# Review of nanobody variants against a BrnT family toxin

Target, a BrnT family toxin from Alphaproteobacteria: MKIAFDPAKDASNIAKHGLSLGGFHGFDTDVVAIVDDRFDYGETRFQARGRINGIGYCVIYVETDEGVRVISVRRAHDKEMRRYE

Starting nanobody, numbered sequentially rather than by an antibody scheme: QVQLQESGGGLVQAGGSLRLSCTYSGQRVIILRMGWFRQAPGKERETVATIMMHIRVTQYADAVKGRFTISRDNAKDTVYLEMNSLKPEDTAVYYCASRTLGSPPGEYDNWGQGTQVTVSS

A model of the two together, with the target as the first chain:
């Protein structure tokens, strides 16, 4: 299984959020994913909010035939986590 | 080639609980996603719950949210569906399915034989 990312998206994510996409390796617990339909991206994107070492994250990704391609990763504060937990 | 075997179905009263099990086996095959599906007589097969095996992301049909939980036990090569607060409308044959490496997203390439769940009022 591959967890892939676009280097240009990685650079943008670091600039915006201070996080590399290459650092995401999955959540510590099972979390519900929902379709990200905020915009027509030309592909089906999913958003999932979960914790990694106690810290909340929101991850946007696409499913691929080999695994996933990560689009963005950002921290999610406890207030946001409660809405989706 | 992945082989799937369901168990745990049966007859239960409304409000009751059941846990379905799906053991998977297959040499040199990477499973990306597992799922539970159900089909009632005269109806189309529908997705119940799925789990992506590596990153731990789950999805549920609206009709089962809050009542059903999909989970995985890596040591036993088993995926579970814990069903609580069962209703007569949950009556169906439940199928386990897997999507393996190389299959397009949303296309399940291996299916179990199914296990009957009957919920009486």
């Amino acid at each position: 299984m591959k967890i892939a990312f676009d280097p240009a998206k990685d650079a943008s994510n670091i600039a915006k959020h201070g996080l590399s996409l290459g650092g995401f390796h999955g959540f510590d617990t099972d979390v519900v994913a929902i379709v990200d339909d905020r915009f027509d991206y030309g592909e089906t994107r999913f958003q999932a909010r979960g914790r990694i070492n106690g810290i909340g994250y929101c991850v946007i990704y696409v499913e691929t035939d080999e695994g996933v391609r990560v689009i963005s990763v950002r921290r999610a504060h406890d207030k946001e986590m409660r809405r989706y937990e | 080639q992945v082989q799937l075997q369901e168990s745990g179905g049966g007859l239960v009263q409304a409000g009751g609980s059941l846990r379905l099990s799906c053991t998977y086996s297959g040499q040199r095959v990477i499973i990306l996603r597992m799922g539970w599906f159900r089909q009632a007589p005269g109806k189309e097969r529908e997705t119940v719950a799925t789990i992506m095996m590596h990153i731990r992301v789950t999805q549920y049909a609206d009709a089962v949210k809050g009542r059903f939980t999909i989970s995985r036990d890596n040591a036993k090569d088993t995926v579970y569906l814990e069903m609580n607060s069962l209703k007569p409308e949950d009556t169906a044959v439940y199928y386990c399915a897997s999507r393996t490496l190389g299959s397009p997203p949303g296309e399940y390439d291996n299916w179990g034989q199914g296990t009957q769940v009957t919920v009486s009022s």

All structures and binding effects described here came from computation, not measurement.

## Serine in place of Thr58, arginine in place of Leu101

The variant with serine in place of Thr58 in CDR2 and arginine in place of Leu101 in CDR3 was predicted to bind about as strongly as the starting design, which remained the running best. Ser58 kept the backbone pairing with target Val31 and Ala33 but lost threonine's additional hydrogen bond to Val31. Arg101 still lay against target Glu66 and added a salt bridge to it. These differences may have been minor or may have cancelled.

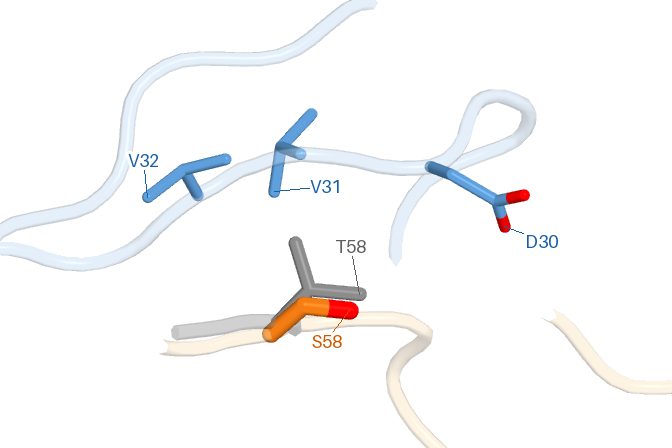
Serine (orange) in place of binder Thr58 (gray), with target Asp30, Val31 and Val32 in blue. Here and below, any dashes link polar atoms that lie close in one sampled model; the text follows the consensus of the predictions, so the two can differ.

## Tyrosine in place of Ile55

Carrying tyrosine in place of Ile55 in CDR2, the binder was greatly impaired in predicted binding relative to the running best. Isoleucine had nestled against target Ile3, Phe24 and Gly26 while its backbone bonded to that of Phe27. The variant could not be placed reliably, perhaps because the ring was too bulky for this hydrophobic patch.

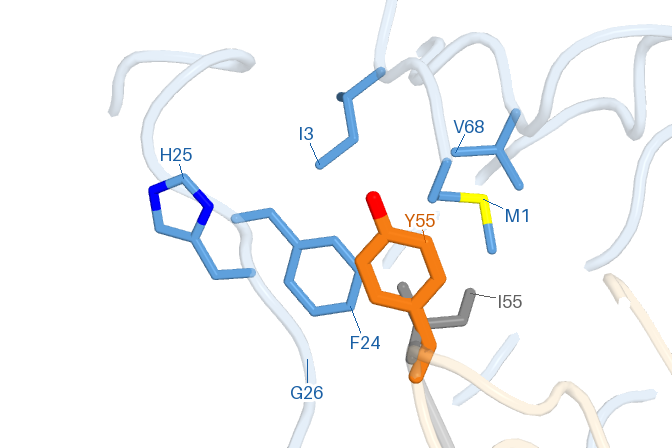
Tyrosine in place of Ile55, with target Ile3, Phe24 and Gly26.

## Isoleucine in place of Thr58, glycine in place of Arg99

Isoleucine in place of Thr58, with glycine in place of Arg99 in CDR3, made little difference to predicted binding, and neither was kept. Ile58 preserved the backbone pairing and touched target Asp30, suggesting that the hydroxyl was dispensable. Gly99 gave up a salt bridge to target Glu63 and a hydrogen bond to the Thr64 backbone. A new salt bridge from binder Arg72 to target Asp30 may have compensated.

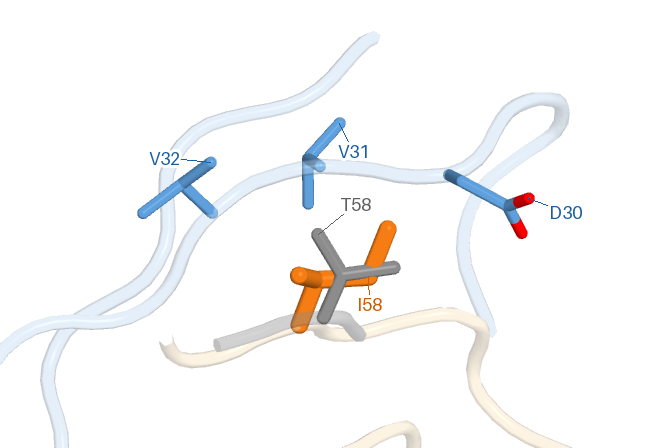
Isoleucine in place of Thr58, with target Asp30, Val31 and Val32.

## Histidine in place of Leu32, valine in place of Gly102

With histidine in place of Leu32 in CDR1 and valine in place of Gly102 in CDR3, the variant was predicted to bind far more weakly than the running best. Leu32 had rested on target Met1 and Glu66, and Gly102 had shared a backbone hydrogen bond with target Asp65. No dependable bound structure emerged. Either a polar ring at 32 or a branched side chain restricting CDR3 could have been responsible.

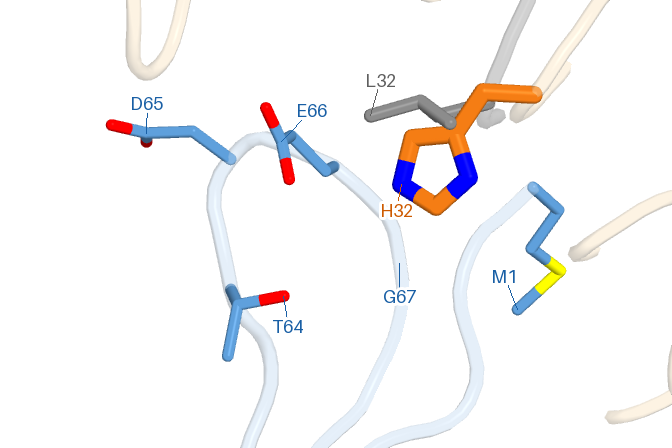
Histidine in place of Leu32, with target Met1, Asp65 and Glu66.

## Leucine in place of His54

Carrying leucine in place of His54 in CDR2, the binder fell behind the running best in computed binding. Both side chains lay against target Met1 and Ile3, and the variant even gained packing elsewhere, so the contacts did not explain the loss.

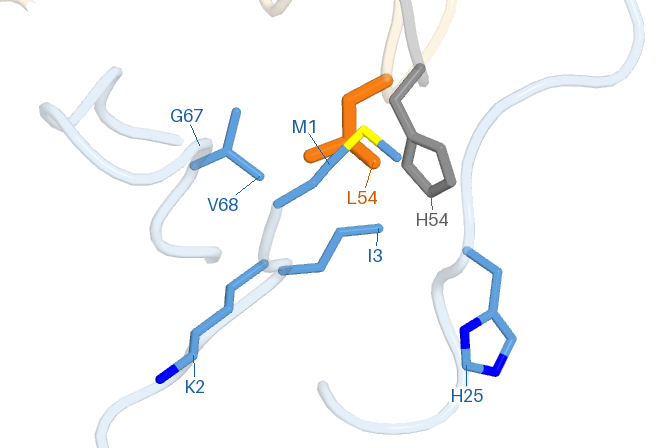
Leucine in place of His54, with target Met1 and Ile3.

## Threonine in place of Ser103

Threonine in place of Ser103 in CDR3 made predicted binding stronger, and this variant became the running best. Both residues only grazed target Asp65, leaving no direct explanation. Threonine's branched side chain may have steadied the loop.

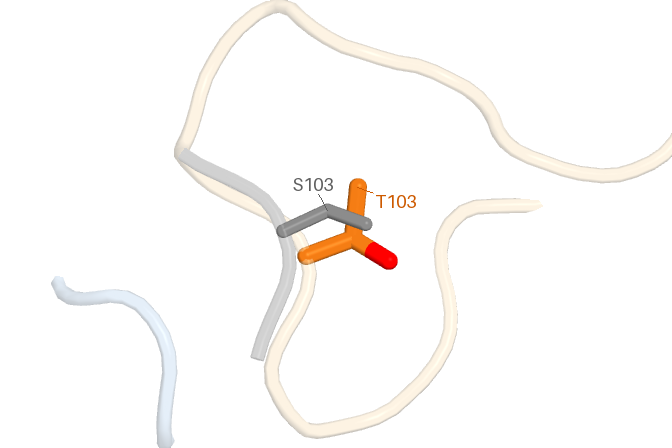
Threonine in place of Ser103, with no target residue near enough to draw.

## Asparagine in place of Gln59

The variant with asparagine in place of Gln59 in CDR2 was predicted to bind far more weakly than the running best. Glutamine had leaned on target Phe46, whereas the shorter asparagine hydrogen-bonded to the backbone of target Ala33. Reaching the aromatic ring apparently mattered more than the new bond.

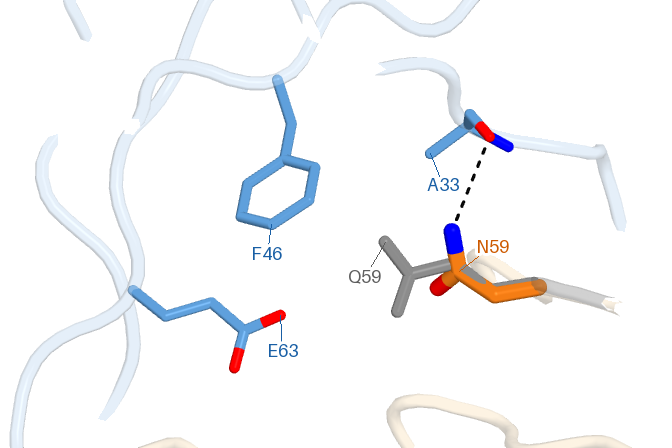
Asparagine in place of Gln59, with target Ala33, Phe46 and Glu63.

## Tryptophan in place of Met52, histidine in place of Gly102

Carrying tryptophan in place of Met52 in CDR2 and histidine in place of Gly102, the binder was severely impaired in modelled binding relative to the running best. Trp52 retained methionine's contacts with target Glu63 and Val68, reached Met1 and Gly67, and hydrogen-bonded to Glu63. However, His102 lost the backbone bond to target Asp65, and binder Arg99 lost its salt bridge. Both variants replacing Gly102 fared badly, which suggested a need for glycine, although neither isolated it.

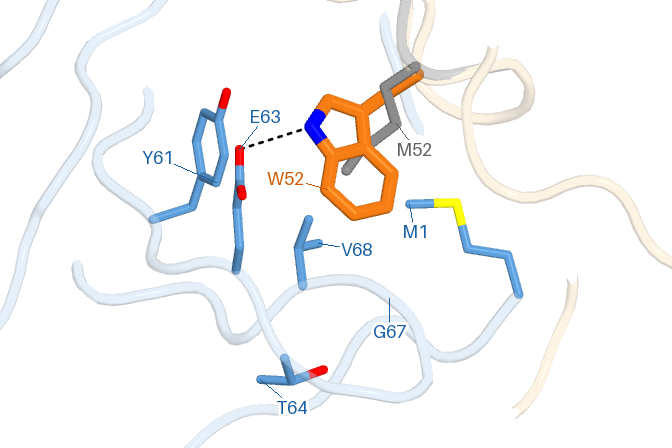
Tryptophan in place of Met52, with target Met1, Glu63, Gly67 and Val68.

## Valine in place of Ile55

Valine in place of Ile55 made predicted binding weaker. It met the same target residues, Ile3, Phe24 and Gly26, and kept the backbone bond to Phe27. Being one carbon smaller, it probably filled the hydrophobic patch less completely.

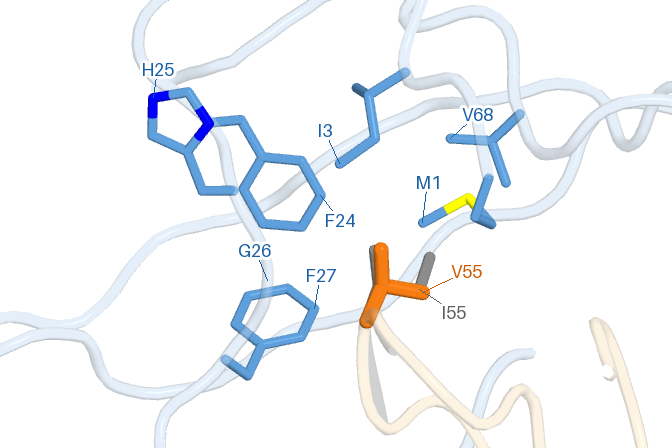
Valine in place of Ile55, with target Ile3, Phe24, Gly26 and Phe27.

## Asparagine in place of Leu32, glutamate in place of Arg56

With asparagine in place of Leu32 and glutamate in place of Arg56 in CDR2, the variant was predicted to bind far more weakly than the running best. Arg56 had stretched along the target loop from Asp28 to Val31, hydrogen-bonding to its backbone and forming a salt bridge with Asp30. The variant's placement was uncertain. Glutamate plausibly repelled this acidic loop, but losing leucine's packing against target Met1 and Glu66 could also have contributed.

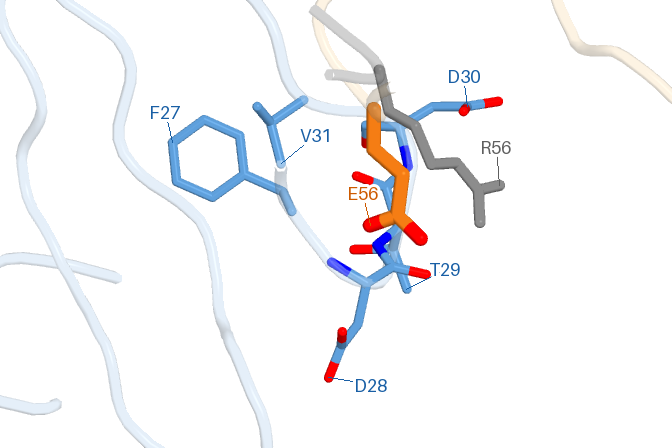
Glutamate in place of Arg56, overlaid on the earlier design's pose, with target Asp28, Thr29 and Asp30.

## Aspartate in place of Met52, glutamate in place of Leu101

Carrying aspartate in place of Met52 and glutamate in place of Leu101, the binder improved in predicted binding and became the running best. Asp52 gave up methionine's packing against target Glu63 and Val68, only brushing the latter. Glu101 skimmed target Met1, Asp65 and Glu66, where leucine had rested on Glu66. Binder Leu32 gained contact with target Gly67, but Arg99 lost its salt bridge to target Glu63. The contacts did not explain why adding acids beside an acidic surface helped, and neither change could be credited alone.

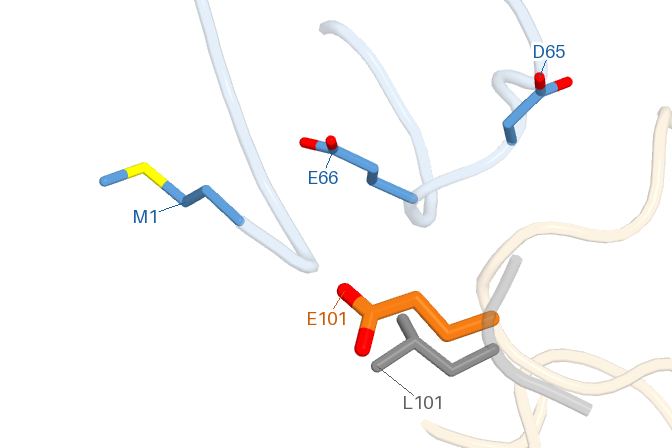
Glutamate in place of Leu101, with target Met1, Asp65 and Glu66.

## Leucine in place of Met53

Leucine in place of Met53 in CDR2 made computed binding stronger and was carried forward. Neither residue engaged the target consistently, but binder Ile30 now settled against target Met1. The benefit may have been indirect, through the positioning of neighbouring loops.

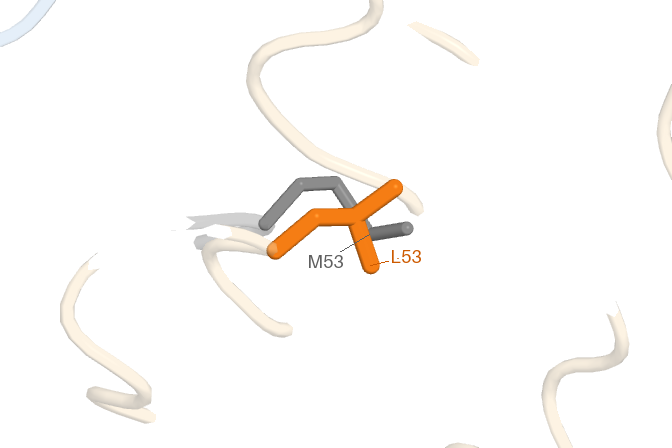
Leucine in place of Met53, with no target residue near enough to draw.

## Threonine in place of Ile30

The variant with threonine in place of Ile30 in CDR1 was predicted to bind about as strongly as the running best and was not kept. The smaller, more polar threonine scarcely reached target Met1, suggesting that isoleucine's packing there contributed little.

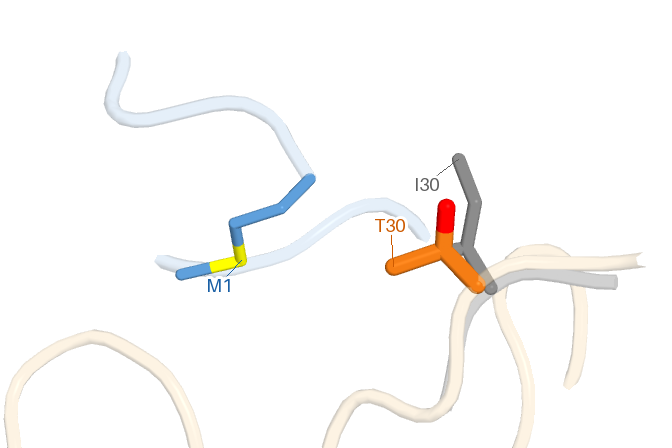
Threonine in place of Ile30, with target Met1.

## Glutamine in place of Arg99

Carrying glutamine in place of Arg99, the binder was essentially unchanged in predicted binding, and the running best stood. Glutamine lost the hydrogen bond to the backbone of target Thr64. Binder Arg33 picked up a bond to that backbone and packed against target Glu63, possibly covering the loss.

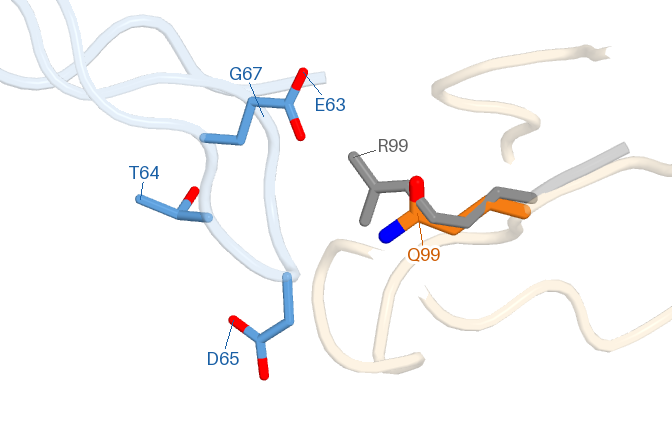
Glutamine in place of Arg99, with target Glu63 and Thr64.

## Arginine in place of Ile55

Arginine in place of Ile55 made predicted binding far weaker. In the running best, isoleucine sat among target Ile3, Phe24, Gly26 and Val68, whereas the variant found no convincing bound arrangement. A long, charged side chain probably suited this nonpolar site poorly, consistent with the narrow tolerance suggested by tyrosine and valine.

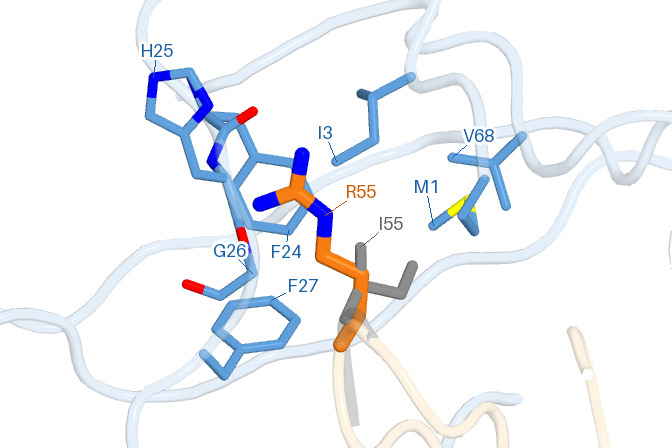
Arginine in place of Ile55, overlaid on the earlier design's pose, with target Ile3, Phe24, Gly26 and Val68.

## Glutamate in place of Arg99

With glutamate in place of Arg99, the variant was predicted to bind more weakly than the running best. Glu99 lost the bond to target Thr64 and made no lasting contact, while binder Glu101 lost its packing against target Glu66. Binder Arg33 again gained contacts. Since glutamine had been tolerated, as had glycine in a paired change, repulsion from target Glu63 and Asp65 seemed a likelier cause than the missing arginine.

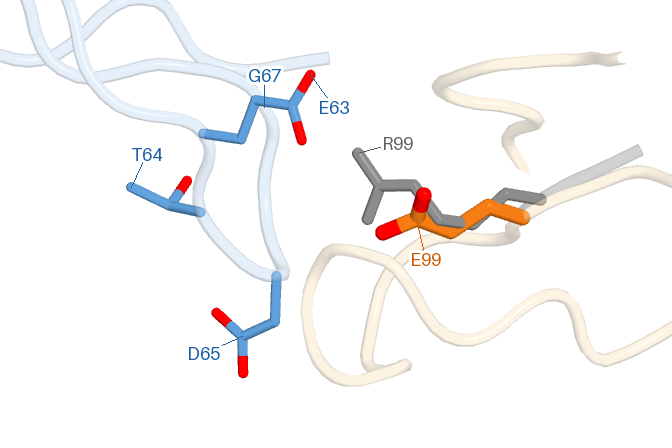
Glutamate in place of Arg99, with target Glu63, Thr64 and Asp65.

## Valine in place of Ile51

Carrying valine in place of Ile51 in CDR2, the binder roughly matched the running best in predicted binding and did not replace it. The shorter side chain reduced packing against target Asp30 to a glancing contact, perhaps offset by a new salt bridge from binder Arg72 to the same aspartate.

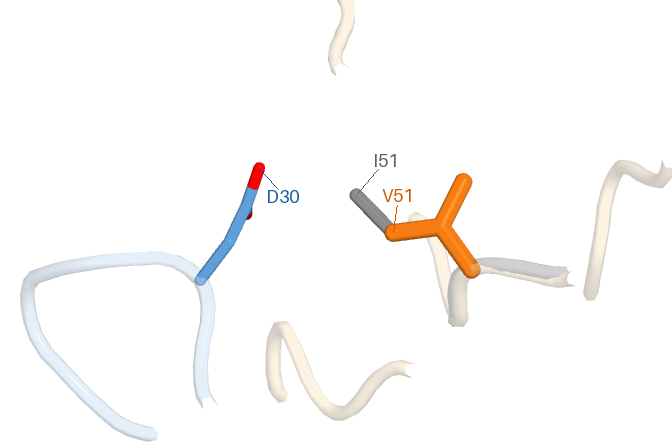
Valine in place of Ile51, with target Asp30.

## The resulting design and the target's preferences

The best design overall carried aspartate in place of Met52, leucine in place of Met53, glutamate in place of Leu101 and threonine in place of Ser103. It was predicted to bind far more strongly than the starting design, with a confidently modelled interface.

Final sequence: QVQLQESGGGLVQAGGSLRLSCTYSGQRVIILRMGWFRQAPGKERETVATIDLHIRVTQYADAVKGRFTISRDNAKDTVYLEMNSLKPEDTAVYYCASRTEGTPPGEYDNWGQGTQVTVSS

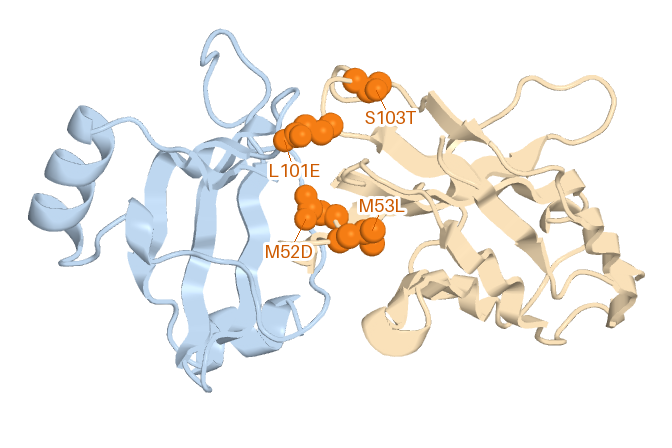
The final complex, with the target pale blue, the binder pale orange and the changed side chains as orange spheres.

The predictions favored an interface built on CDR2, with isoleucine at 55 against target Ile3, Phe24 and Val68, and glutamine at 59 reaching target Phe46. Histidine was preferred to leucine at 54. Arginine at 56 appeared to suit the target's acidic loop around Asp30, although it was never changed alone. Position 58 paired with target Val31 and Ala33 through its backbone and seemed tolerant of different side chains.

Around the target's Glu63 to Gly67 stretch, the favored designs retained hydrophobic Leu32, the salt bridge from Arg33 and the backbone bond from Gly102. Arg33 was never varied, and the other two were changed only in pairs.

The predictions disfavored a smaller, aromatic or positively charged residue at 55, a shorter amide at 59, and an acid at 99 or, probably, 56. They favored keeping the central contacts intact while adjusting the residues beside them: leucine at 53, threonine at 103, and aspartate at 52 together with glutamate at 101.